Scientist: The target is NADH-quinone oxidoreductase subunit C from Bacillota, with this sequence: MSQPLLDKVLNKIEELSGLEVVIESKLNFEEPFLIIDSENWKADIPQMLRDDEELRFDFLCCLTGVDYEEHMEVIYNFYSMELDHYLCIKVKTPRSNPKVISVQPIWRTADWHEREAYDLLGIEFSGHPNLKRILLDDDWEGHPLRKDYKFNKEEMGLS

The starting minibinder is: HHFFFFYFYNPEDALILISLYVEAMEELFERNTDSEKYLKNMAKFLAELIEVAQEAIKKYKDDDEEILKKLYKALKTLEKLEDKVMERLQ

In silico complex, binder last:
């Protein structure tokens, strides 16, 4: 049941860090959904999500950066192969200094997704072993998926 | 249901991303569980990853030969894992 899973996740987070770290919790299409501020998204929470016997999120399906203009988010889609359940967590970070922890040490598939989000949006992932651009040149100015990005080529008349 | 919404910008990035998911599937398989639910879930993800690898190979067929060889190797690993999962389900 999706509501019992949501309650269980919230209880485990409360035991670890206090419930105040969770900004919002709900069911989206019967799947648990949480919003956590990046200041409160510390390694102990994702580590617990993977290791807890009742949660056992052993697979990161996807990690996505999003620019919502007022803030940015990193969206994590977790799955448990063992327990057959899903969890979505959105980590909110300010646009002016977007920074979250890296979960690459916990789910190795995060490596590339974090680099993609860094490259295209400028979200920094603290503790990533090799946080470098993957798509754009190292000297490329800015982050083109930001909503306030100006395409310098067009402004300079280059096509 | 689609679990992976990957966009590949070039063959090197496709290889890196696919290789990371191959490693994840290998780790999950090494847990050596006979759980029918676990194995059926692995089979779903493996089938989708196989399609992703096939699409990458098709898209970059005339590109970097060394990367293409590694993509074929990744595809073979995924197919072998799928076979092992299906054998255990029987």
């Amino acid at each position: 049941m999706s509501q019992p899973l949501l309650d269980k996740v919230l209880n485990k987070i409360e035991e670890l860090s206090g419930l105040e770290v969770v900004i919002e919790s709900k069911l989206n299409f019967e799947e648990p959904f949480l919003i956590i501020d990046s200041e409160n998204w510390k390694a102990d929470i994702p580590q617990m999500l993977r290791d807890d016997e009742e949660l056992r999120f052993d697979f990161l399906c996807c990690l996505t950066g999003v620019d919502y203009e007022e803030h940015m988010e990193v969206i994590y889609n977790f799955y448990s192969m063992e327990l057959d359940h899903y969890l979505c967590i959105k980590v909110k970070t300010p646009r002016s200094n977007p920074k979250v922890i890296s979960v690459q040490p916990i789910w190795r598939t995060a490596d590339w997704h974090e680099r993609e989000a860094y490259d295209l949006l400028g979200i920094e992932f603290s503790g990533h072993p090799n946080l470098k651009r993957i798509l754009l040149d190292d000297d490329w100015e800015g982050h083109p998926l930001r909503k306030d990005y100006k395409f310098n080529k067009e402004e300079m008349g280059l096509s | 249901h689609h679990f992976f919404f990957f966009y590949f910008y070039n063959p090197e990035d496709a290889l890196i991303l696919i290789s990371l998911y191959v490693e994840a599937m290998e780790e999950l398989f090494e847990r050596n569980t006979d759980s029918e639910k676990y194995l059926k879930n692995m089979a779903k993800f493996l089938a989708e990853l196989i399609e992703v690898a096939q699409e990458a190979i098709k898209k970059y067929k005339d590109d970097d030969e060394e990367i293409l060889k590694k993509l074929y190797k990744a595809l073979k690993t995924l197919e072998k894992l799928e076979d092992k999962v299906m054998e255990r389900l029987q």

All structures and binding effects here are computed, not measured. What happens with the binder mutations Phe4 to Asn and Leu20 to Gln?

Colleague: Predicted binding is greatly reduced. In the parent, loop residue Phe4 packs against target Phe59, and Leu20, in helix 1, against target Thr109 and Trp112. The mutant has no reliable placement. Polar amides probably replace this hydrophobic packing poorly, though either mutation could be responsible.

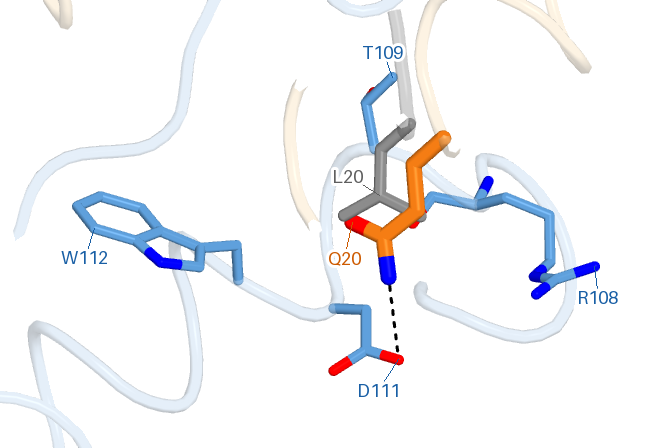
Leu20 to Gln near target Arg108, Thr109, Asp111 and Trp112, with the old side chain gray, the new one orange and target residues blue. In every panel, a dashed line is a polar contact in that particular model; the description keeps to bonds found in a majority of the models.

Scientist: What about Leu20 to Asp with Ala24 to Ile?

Colleague: This is expected to be a much weaker binder, with no dependable pose. Asp puts a charge where leucine meets target Trp112. Ala24, one helical turn along, only grazes target Phe59 and Thr109, and isoleucine may not fit there.

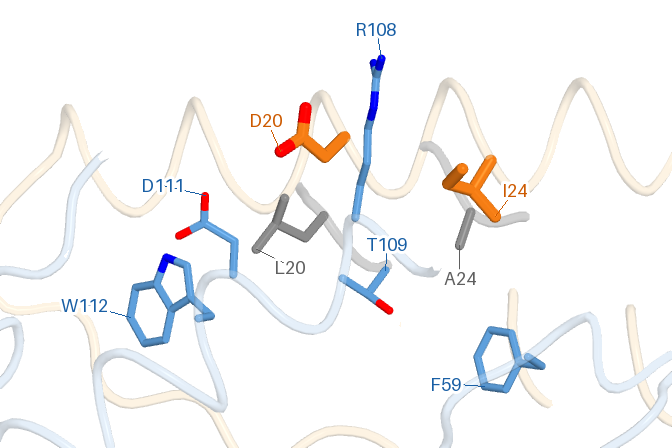
Leu20 to Asp and Ala24 to Ile, with target Phe59, Arg108, Thr109, Asp111 and Trp112.

Scientist: And Tyr21 to Val alone?

Colleague: Predicted binding falls sharply. From helix 1, Tyr21 lies against target Phe59 and Thr109 and hydrogen-bonds to His113 and the Cys61 backbone. The mutant's position is uncertain, but valine has neither the ring nor the hydroxyl to do that job.

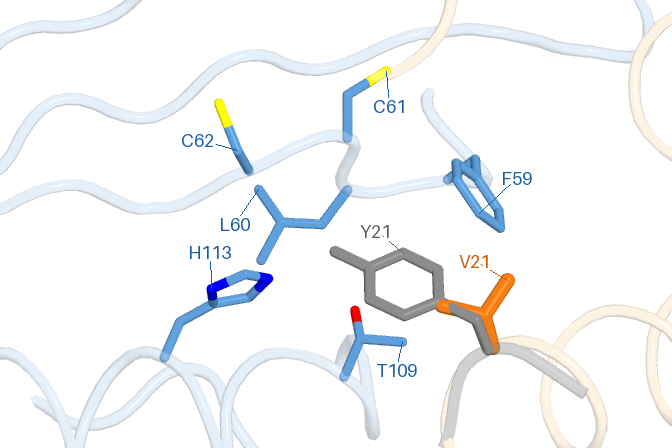
Tyr21 to Val, with target Phe59, Cys61, Thr109 and His113 among the residues shown.

Scientist: How do Leu28 to Val and Lys37 to Arg fare?

Colleague: They give a weaker predicted binder that does not dock convincingly. In the parent, Leu28 of helix 1 contacts target Asp58 and Met81, while Lys37 of helix 2 rests against target Asp84. Arginine keeps the charge, so valine's shorter reach is a plausible cause, though unproven.

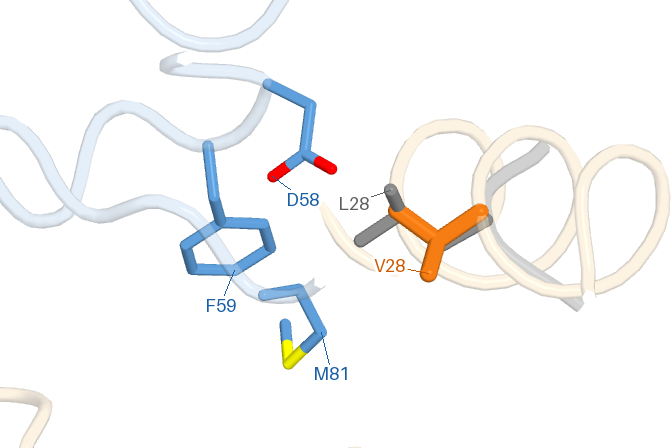
Leu28 to Val beside target Asp58, Phe59 and Met81.

Scientist: What does Asn41 to Glu do?

Colleague: Predicted binding is reduced. Asn41, in helix 2, packs on target Tyr79 and hydrogen-bonds to it and to the Met81 backbone. No trustworthy pose emerges for glutamate, which is longer, charged and lacks an amide donor, so it probably cannot keep that arrangement.

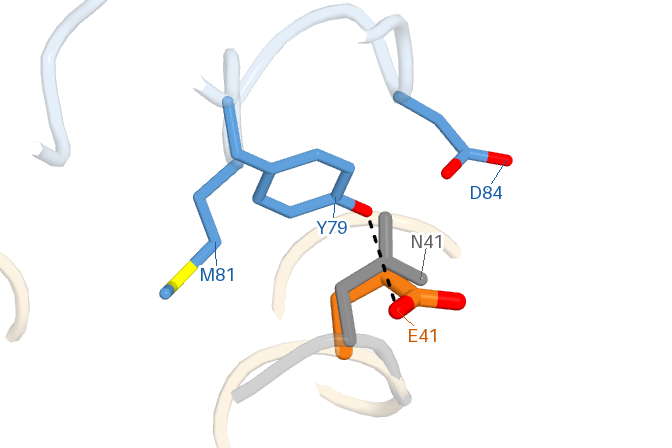
Asn41 to Glu beside target Tyr79, Met81 and Asp84.

Scientist: And His1 to Arg?

Colleague: Predicted binding is improved, and this mutant becomes the parent. The terminal histidine has no lasting target contact, whereas arginine forms a salt bridge with target Glu31 and lies against Tyr86. Its length and positive charge likely explain the gain. Elsewhere, binder Leu20 picks up target Arg108 and Asp111, and binder Leu17 loses target His113.

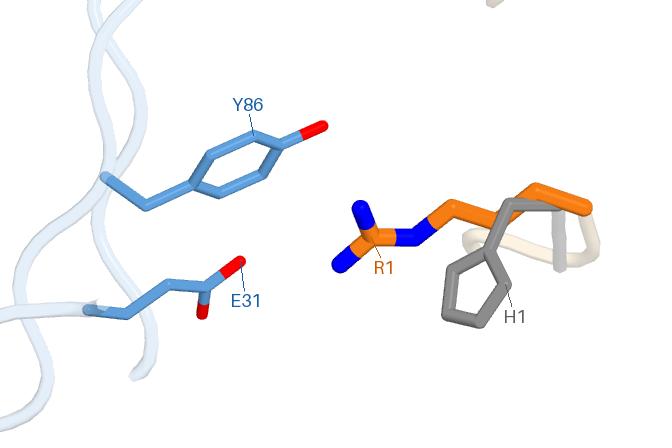
His1 to Arg with target Glu31 and Tyr86.

Scientist: What comes of Leu17 to Phe?

Colleague: A far weaker binder is expected. Leu17, in helix 1, sits against target Trp112. Phenylalanine is also hydrophobic, yet the mutant cannot be placed with confidence, suggesting that size and shape matter here.

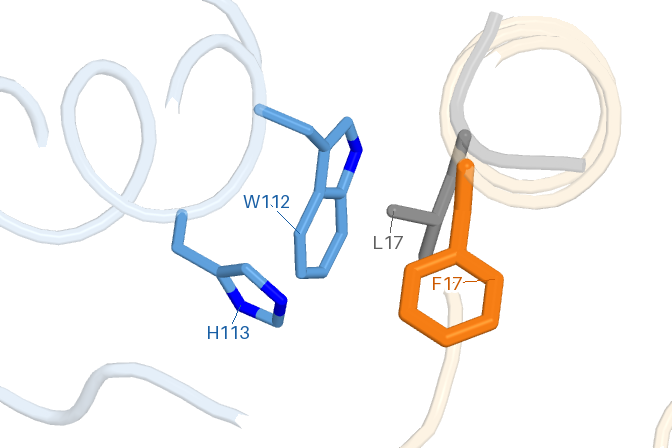
Leu17 to Phe near target Trp112 and His113.

Scientist: How about Leu20 to Asp with Tyr21 to Phe?

Colleague: Predicted binding drops steeply, and the pose is unresolved. Leu20 contacts target Arg108, Thr109 and Asp111 in this parent, and Asp111 could repel an aspartate. Phe keeps the ring at position 21 but lacks the hydroxyl for bonding to target Cys61 and His113. Their separate effects are unknown.

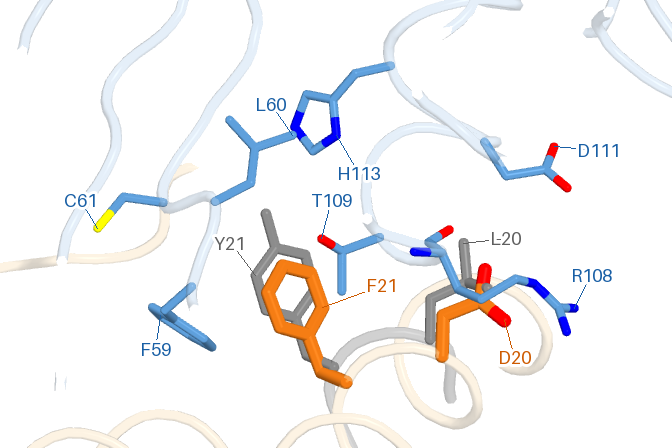
Tyr21 to Phe and Leu20 to Asp, with target residues including Phe59, Cys61, Thr109, Asp111 and His113.

Scientist: And Leu28 to Trp?

Colleague: That is expected to bind much more weakly, with no clear docking position. Leu28 now nestles against target Asp58, Phe59 and Met81. The bulky indole may crowd them. Together with the valine mutant, this hints at a site sized for leucine.

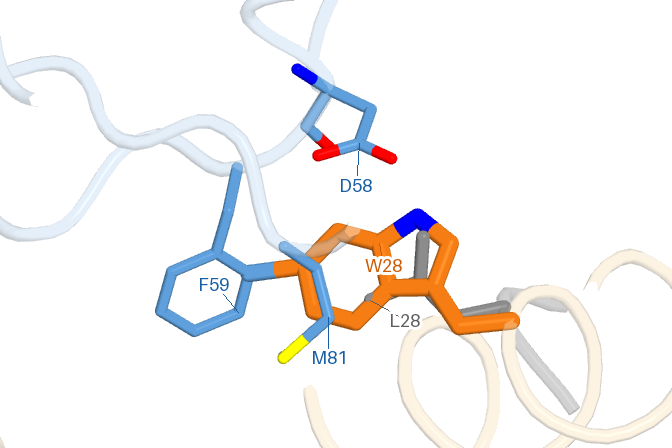
Leu28 to Trp beside target Asp58, Phe59 and Met81.

Scientist: What about Leu20 to Gln with Tyr38 to Met?

Colleague: Predicted binding is strongly reduced. The mutations remove leucine's nonpolar surface beside target Thr109 and the helix 2 ring that lies against target Met81 and Glu82. The new contacts are uncertain. Every mutant with a polar residue 20 has fared badly, but each also carries another mutation.

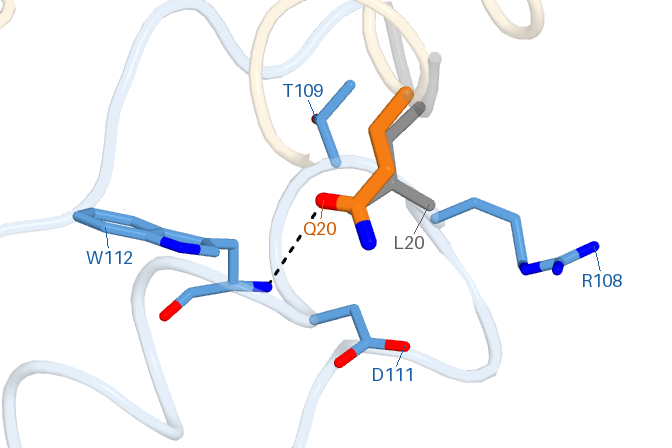
Leu20 to Gln with target Arg108, Thr109, Asp111 and Trp112.

Scientist: And Leu17 to Pro with Leu28 to Ala?

Colleague: The prediction is a much weaker binder without a settled pose. Proline may distort helix 1 where Leu17 meets target Trp112, and alanine is probably too short to replace Leu28 against target Asp58, Phe59 and Met81.

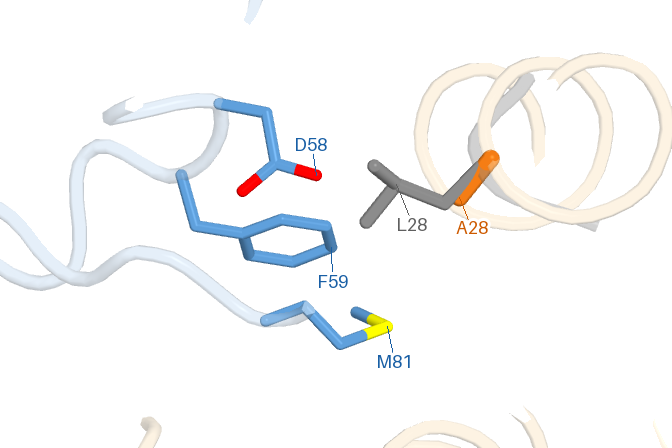
Leu28 to Ala near target Asp58, Phe59 and Met81.

Scientist: What happens with Leu17 to Met and Tyr21 to Lys?

Colleague: Predicted binding declines heavily, and the placement is unreliable. Methionine might mimic leucine against target Trp112, but lysine trades the ring packed on target Phe59 for a flexible, charged chain. Given the valine result at position 21, losing tyrosine may be explanation enough.

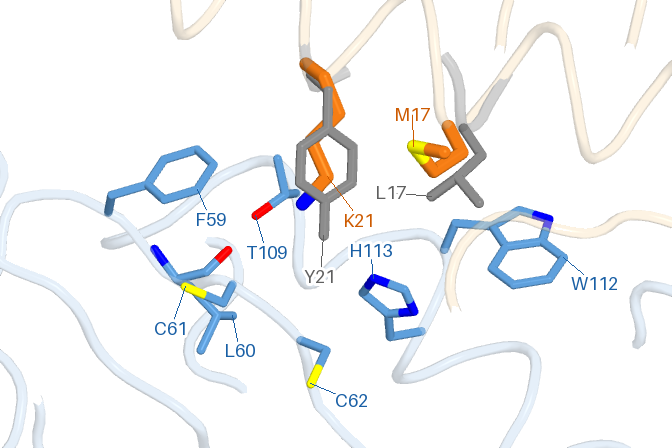
Tyr21 to Lys and Leu17 to Met, overlaid on the parent's pose, with target residues including Phe59, Cys61, Trp112 and His113.

Scientist: How do Tyr38 to His and Met42 to Leu fare?

Colleague: Predicted binding is greatly improved, so both pass into the parent. His38 keeps tyrosine's contacts with target Met81 and Glu82. One turn along helix 2, Leu42 packs against target Met81, which Met42 only brushes. Binder Arg31 also loses its like-charge encounter with target Arg56, and binder Leu20 its contact with target Arg108. Snugger packing around Met81 may help, but neither mutation is tested alone.

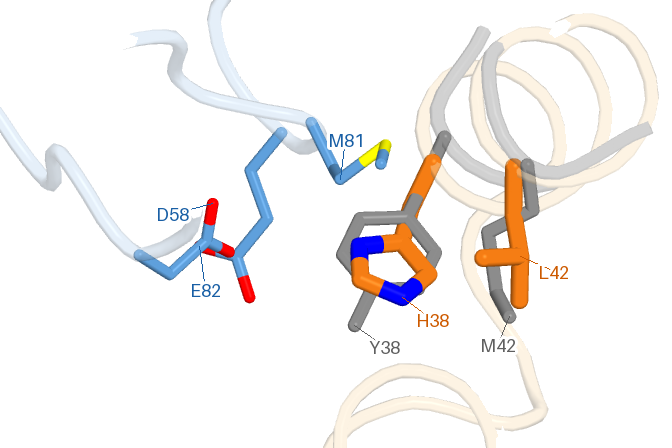
Tyr38 to His and Met42 to Leu, with target Asp58, Met81 and Glu82.

Scientist: And Phe4 to Leu with Phe45 to Asp?

Colleague: This mutant is expected to be far weaker, and its pose is in doubt. Both original rings contact target Phe59, and Phe45, in helix 2, also meets target Cys61, Tyr79 and Met81. Burying a carboxylate in that largely nonpolar patch would be costly, and the smaller Leu4 may add to the loss.

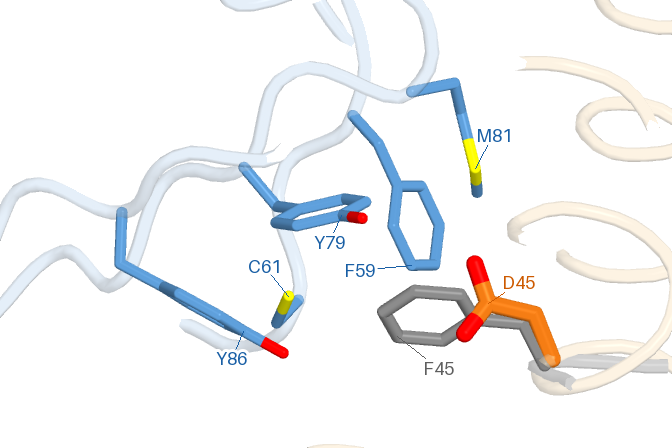
Phe45 to Asp, overlaid on the parent's pose, with target Phe59, Cys61, Tyr79, Met81 and Tyr86.

Scientist: What about Asp13 to Gly with Glu27 to Asp?

Colleague: A stronger binder is predicted, and it becomes the parent. Both positions are in helix 1. Asp13 packs against target Trp112, which glycine scarcely reaches, and shortening Glu27 loses its salt bridge with target Arg50. These contact losses do not explain the improvement.

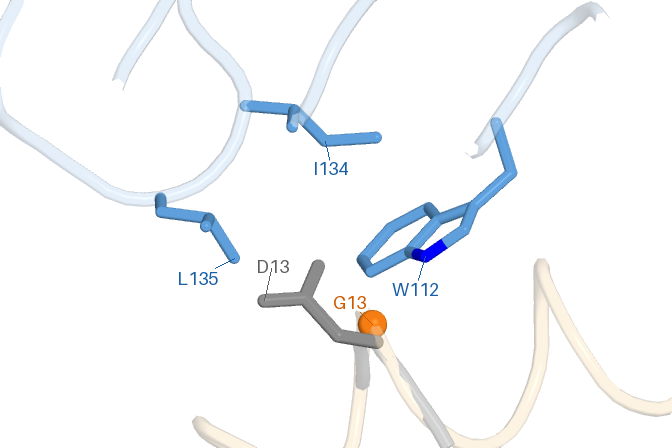
Asp13 to Gly near target Trp112, Ile134 and Leu135.

Scientist: And Ser35 to Lys with Leu42 to Ala?

Colleague: Predicted binding is much reduced. Loop residue Ser35 hydrogen-bonds to target Glu82, while lysine finds no steady partner despite its complementary charge. Ala42 keeps little of leucine's packing on target Met81. Elsewhere, binder Met25 gains contact with Met81, and binder Tyr9 loses target Leu120. The result fits a role for Leu42 without isolating it.

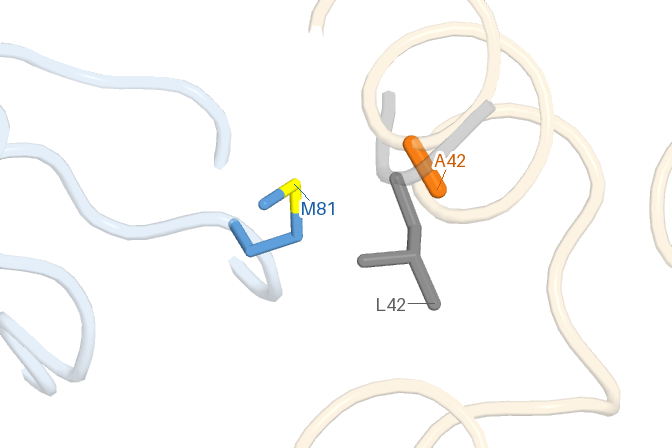
Leu42 to Ala beside target Met81.

Scientist: Which design is best overall?

Colleague: The one carrying His1 to Arg, Asp13 to Gly, Glu27 to Asp, Tyr38 to His and Met42 to Leu. It has a confidently modelled interface and is expected to be a much stronger binder than the start. Its sequence is: RHFFFFYFYNPEGALILISLYVEAMEDLFERNTDSEKHLKNLAKFLAELIEVAQEAIKKYKDDDEEILKKLYKALKTLEKLEDKVMERLQ

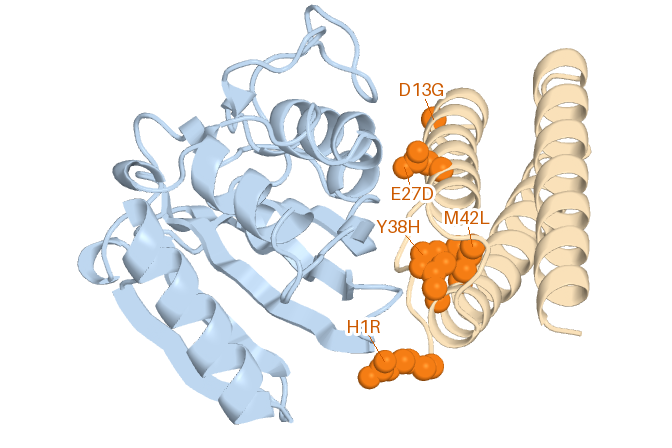
The final complex, with the target pale blue, the binder pale orange and side chains that differ from the start as orange spheres.

Scientist: What does this target want from a binder?

Colleague: The predictions favor well-fitted hydrophobic side chains around target Phe59, Met81 and Trp112. On the binder, that means phenylalanines at 4 and 45 and leucines at 17, 20, 28 and 42, although the evidence for 4, 20, 42 and 45 comes from paired mutations.

They also favor specific polar partners: binder Tyr21 for target His113 and the Cys61 backbone, binder Asn41 for target Tyr79 and the Met81 backbone, and binder Arg1 for target Glu31. Binder His38 against Met81 and Ser35 bonding to Glu82 are worth keeping, with less certainty.

The predictions argue against large aromatics at binder positions 17 and 28, polar or charged residues at 20 and 45, small residues at 28 and 42, glutamate at 41, and replacing Tyr21.